Designing an antibody Fv against a PhnB-like domain-containing protein

How can an antibody grip a surface with few polar side chains? This site is mainly a short strand and a proline-rich loop, with nonpolar side chains around an aspartate. Such a surface offers hydrophobic contact, but many of its hydrogen-bonding groups belong to the backbone, and proline has no amide hydrogen to donate.

Target: MPDLNPYLSFRTDARPALEFYQSVLGGELGISVFGDFPDMVQDPSQQDLVMHGQLNTPDGLVLMASDTPDGMTYEKPQGISVSLSGNTQEVTQQVWDKLSEGATLTMPLDVPPWGGTFGMLVDRFGIAWRLHGDPE

Starting Fv: VH: QVQLVQSGAEVKKPGESLKISCKGSGYTFSDGQIGWVRQKPGKGLEWVGIINLKVDYIRYSPSFQGLVTFSADKSSSTAYLQWSSLQASDTAIYYCARANSFFFPYALDVWGQGTTVTVSS VL: QSVLTQPPSASGTPGQRVTISCSGGSSNMERVPVNWYQQLPATAPKLLIYNNDQRPSGVSDRFSGSKSGTSASLAISGLQSVDEADYFCAAYDLSTKGLLFGGGTKLTVL

Structure prediction before any mutation:
């Protein structure tokens, strides 16, 4: 079966971002760097950049990320967000409390018109998130 | 066309009860949220709290918890603010406003004209 | 504890550009959007700016908003006598989960 998951682009912050998401969501983190593959990048200072990183959470969620080597254009993501839904309001609050450290809260976690809890933030690494806790 | 029309001015004595109204038109009132804002004479704006009509949820500002009650009649598209026992310090203009929290936290995009409440002995 | 601080007054002459500041703390204002309201004499407030810098339909492009860190600013260009009003900043208060208003700035057009 095909799979669909977020793939996050960073300038140079993919490793600390993925480690942060692991601390929030749990799970197993795997990282390959450009230096693991001969001829991908020539500059020694870029060989530790993340070529591919993947977080597999205990609940089966998948986040992927990579860095952007010098010579490639990097643009901050706009008009897209990572949505996390289906958790209880209590679990959603716990994830929110961690994820929101150092974040801009574009919509603070509160009761939306449709019930449950809902919030939107841009995290400390510039990734937009939406969290929805199921109505009770 | 979206409007909030509030009930008329009230003159009361300390200890009396009062219920003021805010009637909405031009939108689906029962799907919305109504915020209440107080403005004492010559003073700024103070948040009283919010009622979410779709899921029947109410949150009062801590300063008003236990002092006021929000309610609504969805069939008449009317929200209410009430006191069981007014005090002179409740003298103010009370506004209702539509709160848009879907995309912007509590943007009060439509306001009623205000209800002046005067409480004096 | 969350407080939004505005200067109590501001003034300008017609055609001038005027700015009104709103400052708060890093634990709240820095983290959430700021809205602005205009209150003309003896009238209800009106939403002027939302989400830091967005104008509702029907609000003149002479009004603009910005936010940087713990400070937000409302700018009025091409000042007109009809702009004489009280101006309030507002933000979601993370500690109370309600709205927090600044004390207001009375703008006088000379």
């Amino acid at each position: 079966m095909p799979d669909l998951n977020p793939y996050l682009s960073f300038r140079t912050d993919a490793r600390p971002a993925l480690e942060f998401y692991q601390s929030v969501l749990g799970g197993e983190l795997g990282i390959s760097v450009f230096g693991d593959f001969p001829d991908m990048v020539q500059d020694p200072s870029q060989q530790d950049l993340v070529m591919h990183g993947q977080l597999n959470t205990p609940d089966g969620l998948v986040l992927m990320a990579s860095d952007t080597p010098d010579g490639m254009t990097y643009e901050k993501p706009q008009g897209i967000s990572v949505s996390l839904s289906g958790n209880t309001q209590e679990v959603t609050q716990q994830v929110w409390d961690k994820l929101s450290e150092g974040a801009t809260l574009t919509m603070p976690l509160d009761v939306p018109p449709w019930g449950g809890t809902f919030g939107m933030l841009v995290d400390r690494f510039g990734i937009a998130w939406r969290l929805h806790g199921d109505p009770e | 066309q979206v409007q909030l029309v509030q009930s008329g001015a009230e003159v009361k004595k300390p200890g009396e009860s009062l219920k003021i109204s805010c009637k909405g038109s031009g939108y689906t009132f029962s799907d919305g949220q109504i915020g209440w804002v107080r403005q004492k004479p010559g003073k700024g704006l103070e948040w009283v709290g919010i009622i979410n009509l779709k899921v029947d949820y109410i949150r009062y500002s801590p300063s008003f918890q236990g002092l006021v009650t929000f309610s609504a009649d969805k069939s008449s598209s009317t929200a209410y603010l009430q006191w069981s026992s007014l005090q002179a310090s409740d003298t103010a203009i009370y506004y209702c406003a539509r709160a848009n929290s879907f995309f912007f936290p509590y943007a009060l995009d439509v306001w009623g004209q205000g209800t002046t409440v005067t409480v004096s002995s | 504890q969350s407080v939004l601080t505005q200067p109590p007054s501001a003034s300008g002459t017609p055609g001038q550009r005027v700015t009104i500041s709103c400052s708060g703390g890093s634990s709240n204002m820095e983290r959430v959007p700021v809205n602005w309201y205009q209150q003309l004499p003896a009238t209800a407030p009106k939403l002027l700016i939302y989400n830091n810098d967005q104008r509702p339909s029907g609000v003149s492009d002479r009004f603009s908003g910005s936010k940087s860190g713990t400070s937000a600013s409302l700018a009025i260009s091409g000042l007109q006598s009809v702009d004489e009003a009280d101006y309030f900043c507002a933000a979601y208060d993370l500690s109370t989960k309600g709205l927090l208003f600044g004390g207001g700035t009375k703008l006088t057009v000379l």

All structures and binding changes here are computed, and none is measured in the lab. Binder residues are marked HC (heavy chain) or LC (light chain), and unmarked residues belong to the target. Numbering is sequential along each chain. Each mutant is made from the best design so far, the incumbent, and compared with it.

Mutant 1. The changes are LC R31L and LC P33W, in CDR-L1. LC R31 hydrogen-bonds to the backbone of S100 and A103 and lies along L105, while LC P33 rests on T106. For this variant, predicted binding deteriorates sharply, and no reliable pose emerges. Leucine cannot donate side-chain hydrogen bonds, and tryptophan may be too large beside T106; either could be responsible.

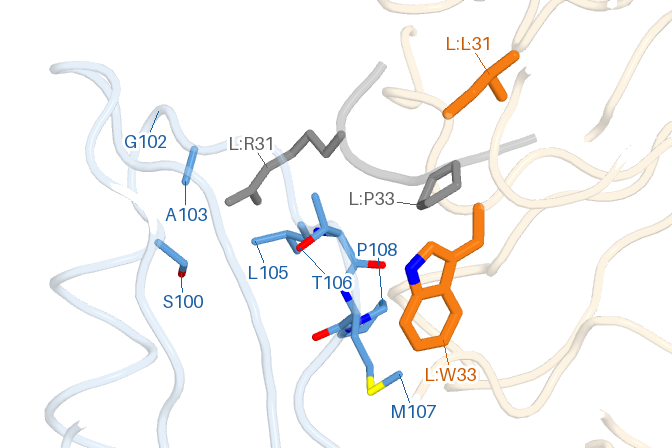
LC R31L and LC P33W, overlaid on the earlier pose near S100, A103, L105 and T106, with old side chains gray, new ones orange and target residues blue. The close-ups each come from a single predicted structure, whose polar contacts are dashed; some don't hold up in repeat predictions, and the text doesn't count them.

Mutant 2. HC S101F replaces a CDR-H3 serine that grazes M107 and P113. LC Y92F alters a CDR-L3 tyrosine that contacts P108 and hydrogen-bonds to D110. This variant is expected to bind far more weakly than the incumbent, and its placement is uncertain. Losing the hydroxyl that serves D110 is a plausible cause, as is crowding at HC 101.

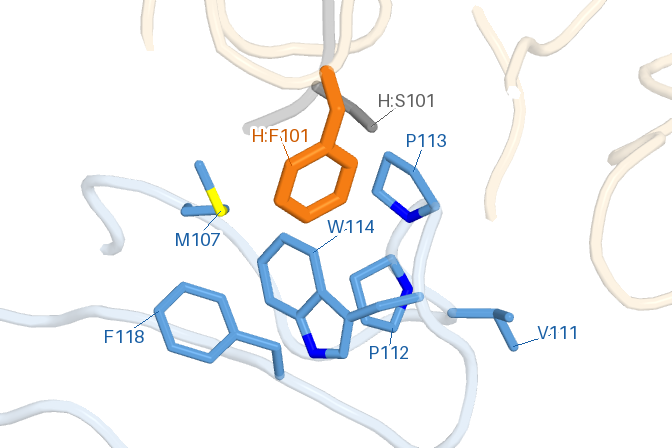
HC S101F, shown with M107, P113 and W114.

Mutant 3. HC V55Y and HC Y57I both fall in CDR-H2, where the valine meets W114 and G115 and the tyrosine covers V111. The variant is predicted to be a much weaker binder, with no dependable pose. Moving the aromatic ring may crowd the target loop at one point and uncover it at another, but the two effects cannot be separated.

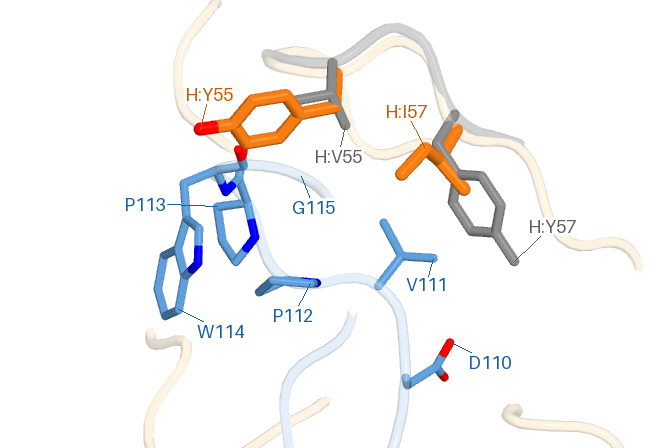
HC V55Y and HC Y57I, overlaid on the earlier pose beside V111, W114 and G115.

Mutant 4. HC V55P changes the same valine beside W114 and G115, and HC F104Y changes a CDR-H3 residue that only brushes M107. In their presence, modelled binding appears unaffected. The proline contacts V111 and P113, and the tyrosine finds no lasting partner. HC F102 gains D110 and V111, and HC F103 gains W114, while hydrogen bonds from HC N52 to P112 and LC R31 to A103 disappear. Gains and losses may cancel. The starting design remains the incumbent.

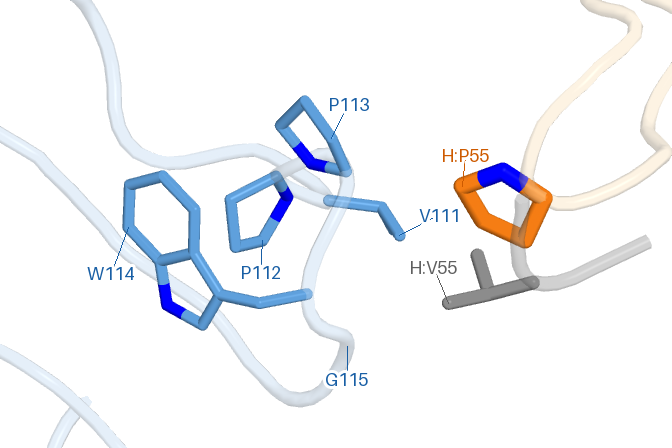
HC V55P, shown with the loop from V111 to G115.

Mutant 5. HC V55I lengthens the valine next to W114 and G115, and HC P105R replaces a CDR-H3 proline lying against M107 and P108. For this variant, computed binding improves. The isoleucine contacts G115 alone. The arginine lies along M107 and D110 and hydrogen-bonds to the backbone of P108, D110 and F118, while LC Y92 settles against D110. A long hydrogen-bond donor plausibly suits these backbone carbonyls, although this pair does not isolate its effect. Both changes are carried forward.

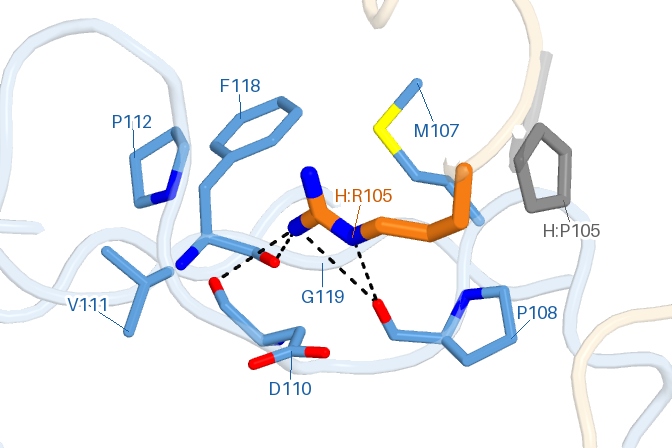
HC P105R, shown with M107, P108, D110 and F118.

Mutant 6. HC I55V restores valine beside G115, and HC Y57F removes the hydroxyl from the ring over V111. Binding is expected to be on par with the incumbent, which is retained. Both residues keep their contacts. Neither the extra carbon nor the hydroxyl seems to matter much, which points indirectly to HC R105 as the source of the previous gain.

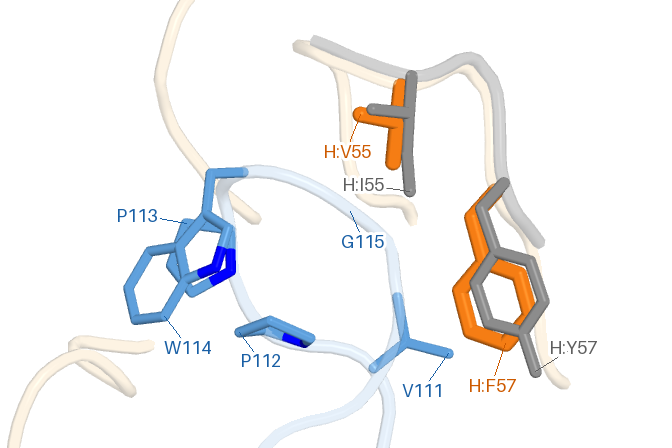
HC I55V and HC Y57F, shown with V111 and G115.

Mutant 7. HC N52R changes a CDR-H2 asparagine that, in the incumbent, hydrogen-bonds to the backbone of P113. The variant is modelled as a far weaker binder, and no trustworthy pose is found. In these surroundings, the length or the charge of arginine may be hard to accommodate.

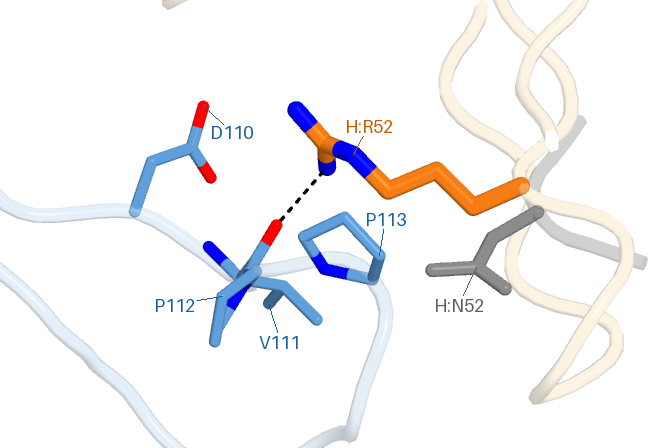
HC N52R, shown with the loop from D110 to P113.

Mutant 8. HC N52R is now combined with HC S101E. In the incumbent, the asparagine bonds to the P113 backbone and the serine rests against P113. With this pair, predicted binding appears enhanced. HC R52 hydrogen-bonds to the V111 backbone and lies against V111 and P112, whereas HC E101 only skims M107 and P113. HC I55 gains W114 and HC R105 gains a bond to the V111 backbone, but bonds from HC Y106 to D110 and LC R31 to A103 are lost. The glutamate is the only difference from mutant 7, so it seems to make the arginine usable, perhaps by balancing its charge. Its effect alone is untested. This pair joins the incumbent.

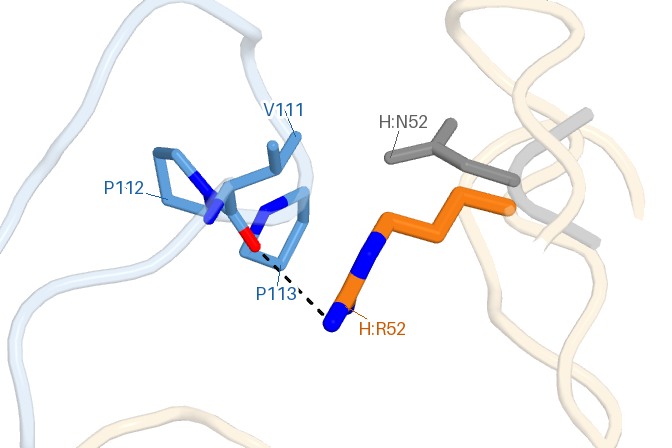
HC N52R, shown with V111, P112 and P113.

Mutant 9. HC F104S removes a ring that makes only glancing contact with M107. For this variant, binding is predicted to improve. The serine is equally peripheral, and HC R105 loses its bond to the D110 backbone, so the contacts do not explain the gain. The change is carried forward.

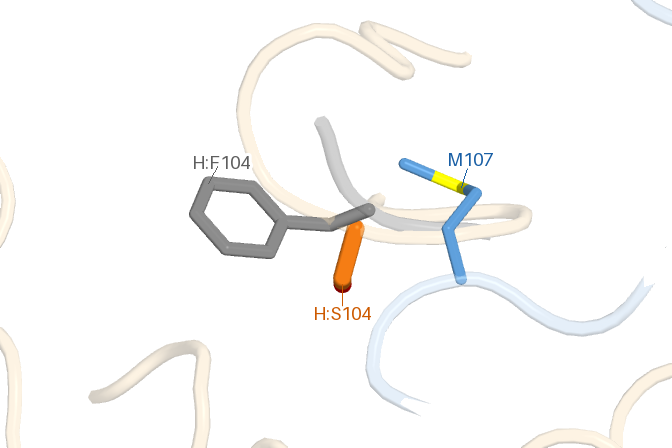
HC F104S, shown with M107.

Mutant 10. HC R105N and LC R31N each shorten an arginine. HC R105 lies along M107 and D110 and bonds to the backbone of P108, V111 and F118; LC R31 bonds to the S100 backbone and contacts L105. The variant is expected to bind much more weakly. HC N105 bonds only to the T106 backbone, and LC N31 keeps L105 but loses S100. New contacts from HC F102 to M107, P112 and P113 do not compensate. Asparagine can donate hydrogen bonds but probably lacks the reach, at one position or both.

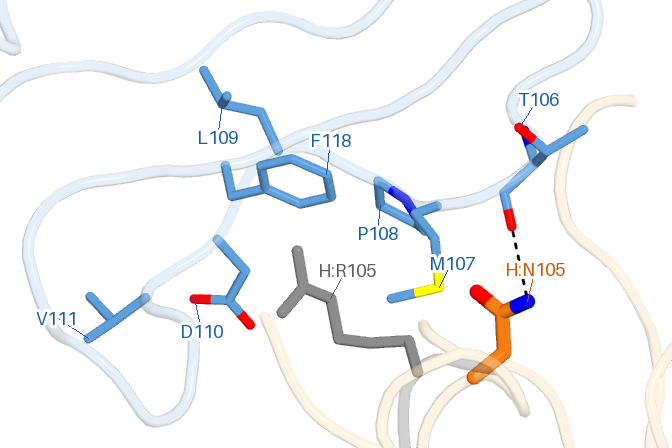
HC R105N, shown with T106, M107, P108, V111 and F118.

Mutant 11. LC R31Y replaces the arginine engaging S100 and L105, and LC L94P replaces a CDR-L3 leucine that covers L105 and P108. This variant is predicted to be a far weaker binder than the incumbent. The tyrosine keeps the side-chain contact and main-chain hydrogen bond with L105 but loses S100, and the proline makes no stable contact. HC R52 picks up P113 and LC V32 picks up P108. The lost hydrogen bond, the lost hydrophobic cover or both may account for the decline.

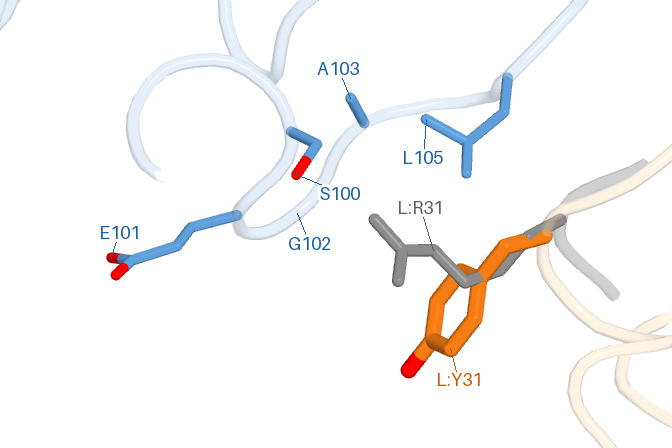
LC R31Y, shown with S100, A103 and L105.

Mutant 12. LC M29I changes a CDR-L1 residue with no persistent target contact. In its presence, computed binding appears unaffected, and the incumbent stays. The isoleucine also remains clear of the target, which probably explains the tolerance. HC R52 again picks up P113 and LC V32 picks up P108, with no evident benefit.

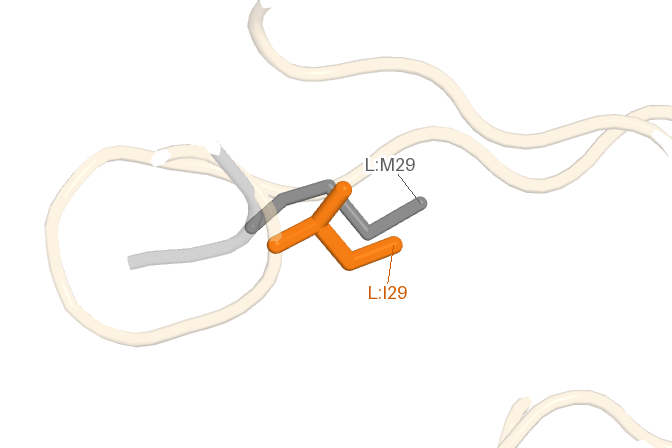
LC M29I, with no target residue close enough to draw.

Mutant 13. LC V32M lengthens a CDR-L1 valine that lightly touches L105 and P108. For this variant, modelled binding deteriorates greatly, and the complex has no convincing pose. The compact, branched valine may fit a tight space or support the loop that presents LC R31 and LC P33.

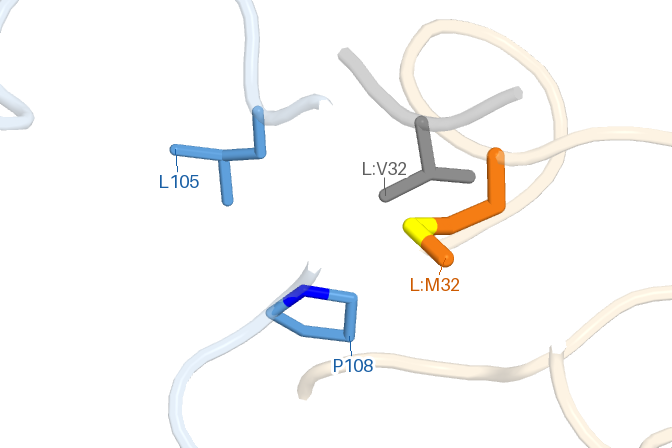
LC V32M, shown with L105 and P108.

Mutant 14. LC V32Y puts an aromatic ring in place of the same valine, at the edge of L105 and P108. Binding is expected to be far weaker than the incumbent's, again without a reliable pose. A flexible chain and a rigid ring fare alike, suggesting that this position has little room despite its slight target contact.

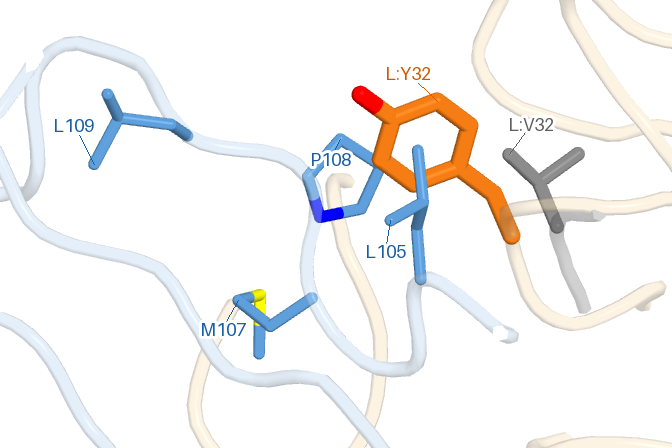
LC V32Y, overlaid on the earlier pose near L105, M107 and P108.

Mutant 15. HC Y57F alters the ring over V111, and HC R105S truncates the arginine that contacts M107 and D110 and bonds to the backbone of P108, V111 and F118. The variant is predicted to be a much weaker binder. The phenylalanine still covers V111, but the serine merely brushes M107 and P108. Since HC Y57F is tolerated in mutant 6, the missing arginine is the likelier cause.

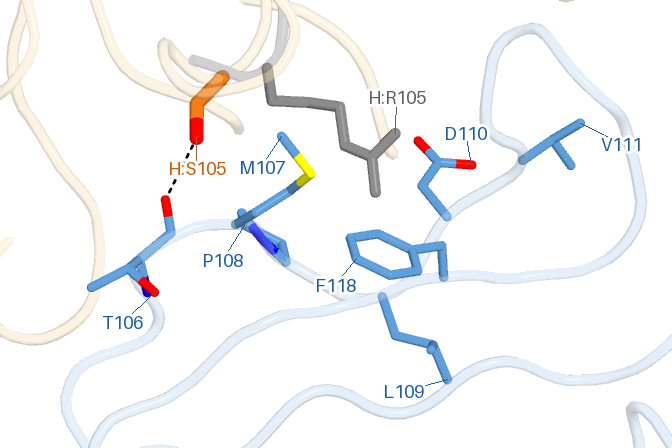
HC R105S, shown with M107, P108, D110, V111 and F118.

The best design overall is mutant 9, carrying HC N52R, V55I, S101E, F104S and P105R with the LC unchanged. It is predicted to bind far better than the starting Fv, although confidence in its modelled interface is only moderate.

Final Fv: VH: QVQLVQSGAEVKKPGESLKISCKGSGYTFSDGQIGWVRQKPGKGLEWVGIIRLKIDYIRYSPSFQGLVTFSADKSSSTAYLQWSSLQASDTAIYYCARANEFFSRYALDVWGQGTTVTVSS VL: QSVLTQPPSASGTPGQRVTISCSGGSSNMERVPVNWYQQLPATAPKLLIYNNDQRPSGVSDRFSGSKSGTSASLAISGLQSVDEADYFCAAYDLSTKGLLFGGGTKLTVL

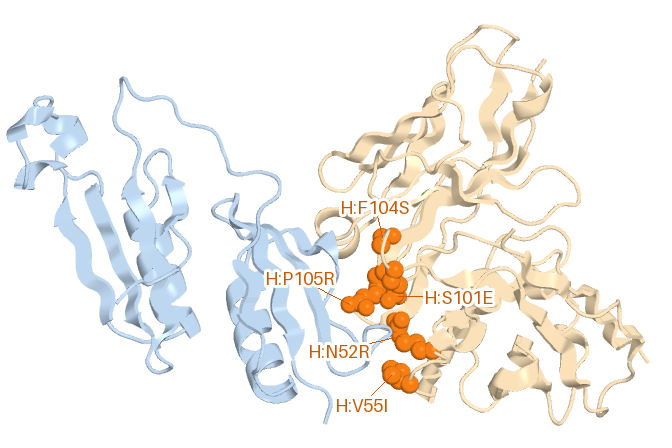
The whole final complex, with the target pale blue, the binder pale orange and side chains that differ from the start as orange spheres.

For this target, the predictions favor long hydrogen-bond donors that reach the backbone. Arginine at HC 105 serves P108, V111 and F118; arginine at LC 31 serves S100; and arginine at HC 52 serves V111, provided HC E101 accompanies it. D110 takes a salt bridge from HC R59, which is never varied, and a hydrogen bond from LC Y92.

Around these bonds, the predictions favor well-fitted nonpolar contact: an aromatic ring at HC 57 over V111, a modest aliphatic residue at HC 55 beside W114 and G115, LC P33 on T106, and LC L94 on L105 and P108. Serine is preferred to phenylalanine at HC 104, for reasons that remain unclear. The clearest things to avoid are enlarging LC V32, introducing HC R52 alone and shortening HC R105. Replacing LC R31, P33, Y92 or L94, or placing a ring at HC 55 or HC 101, also looks risky, although that evidence comes only from paired changes.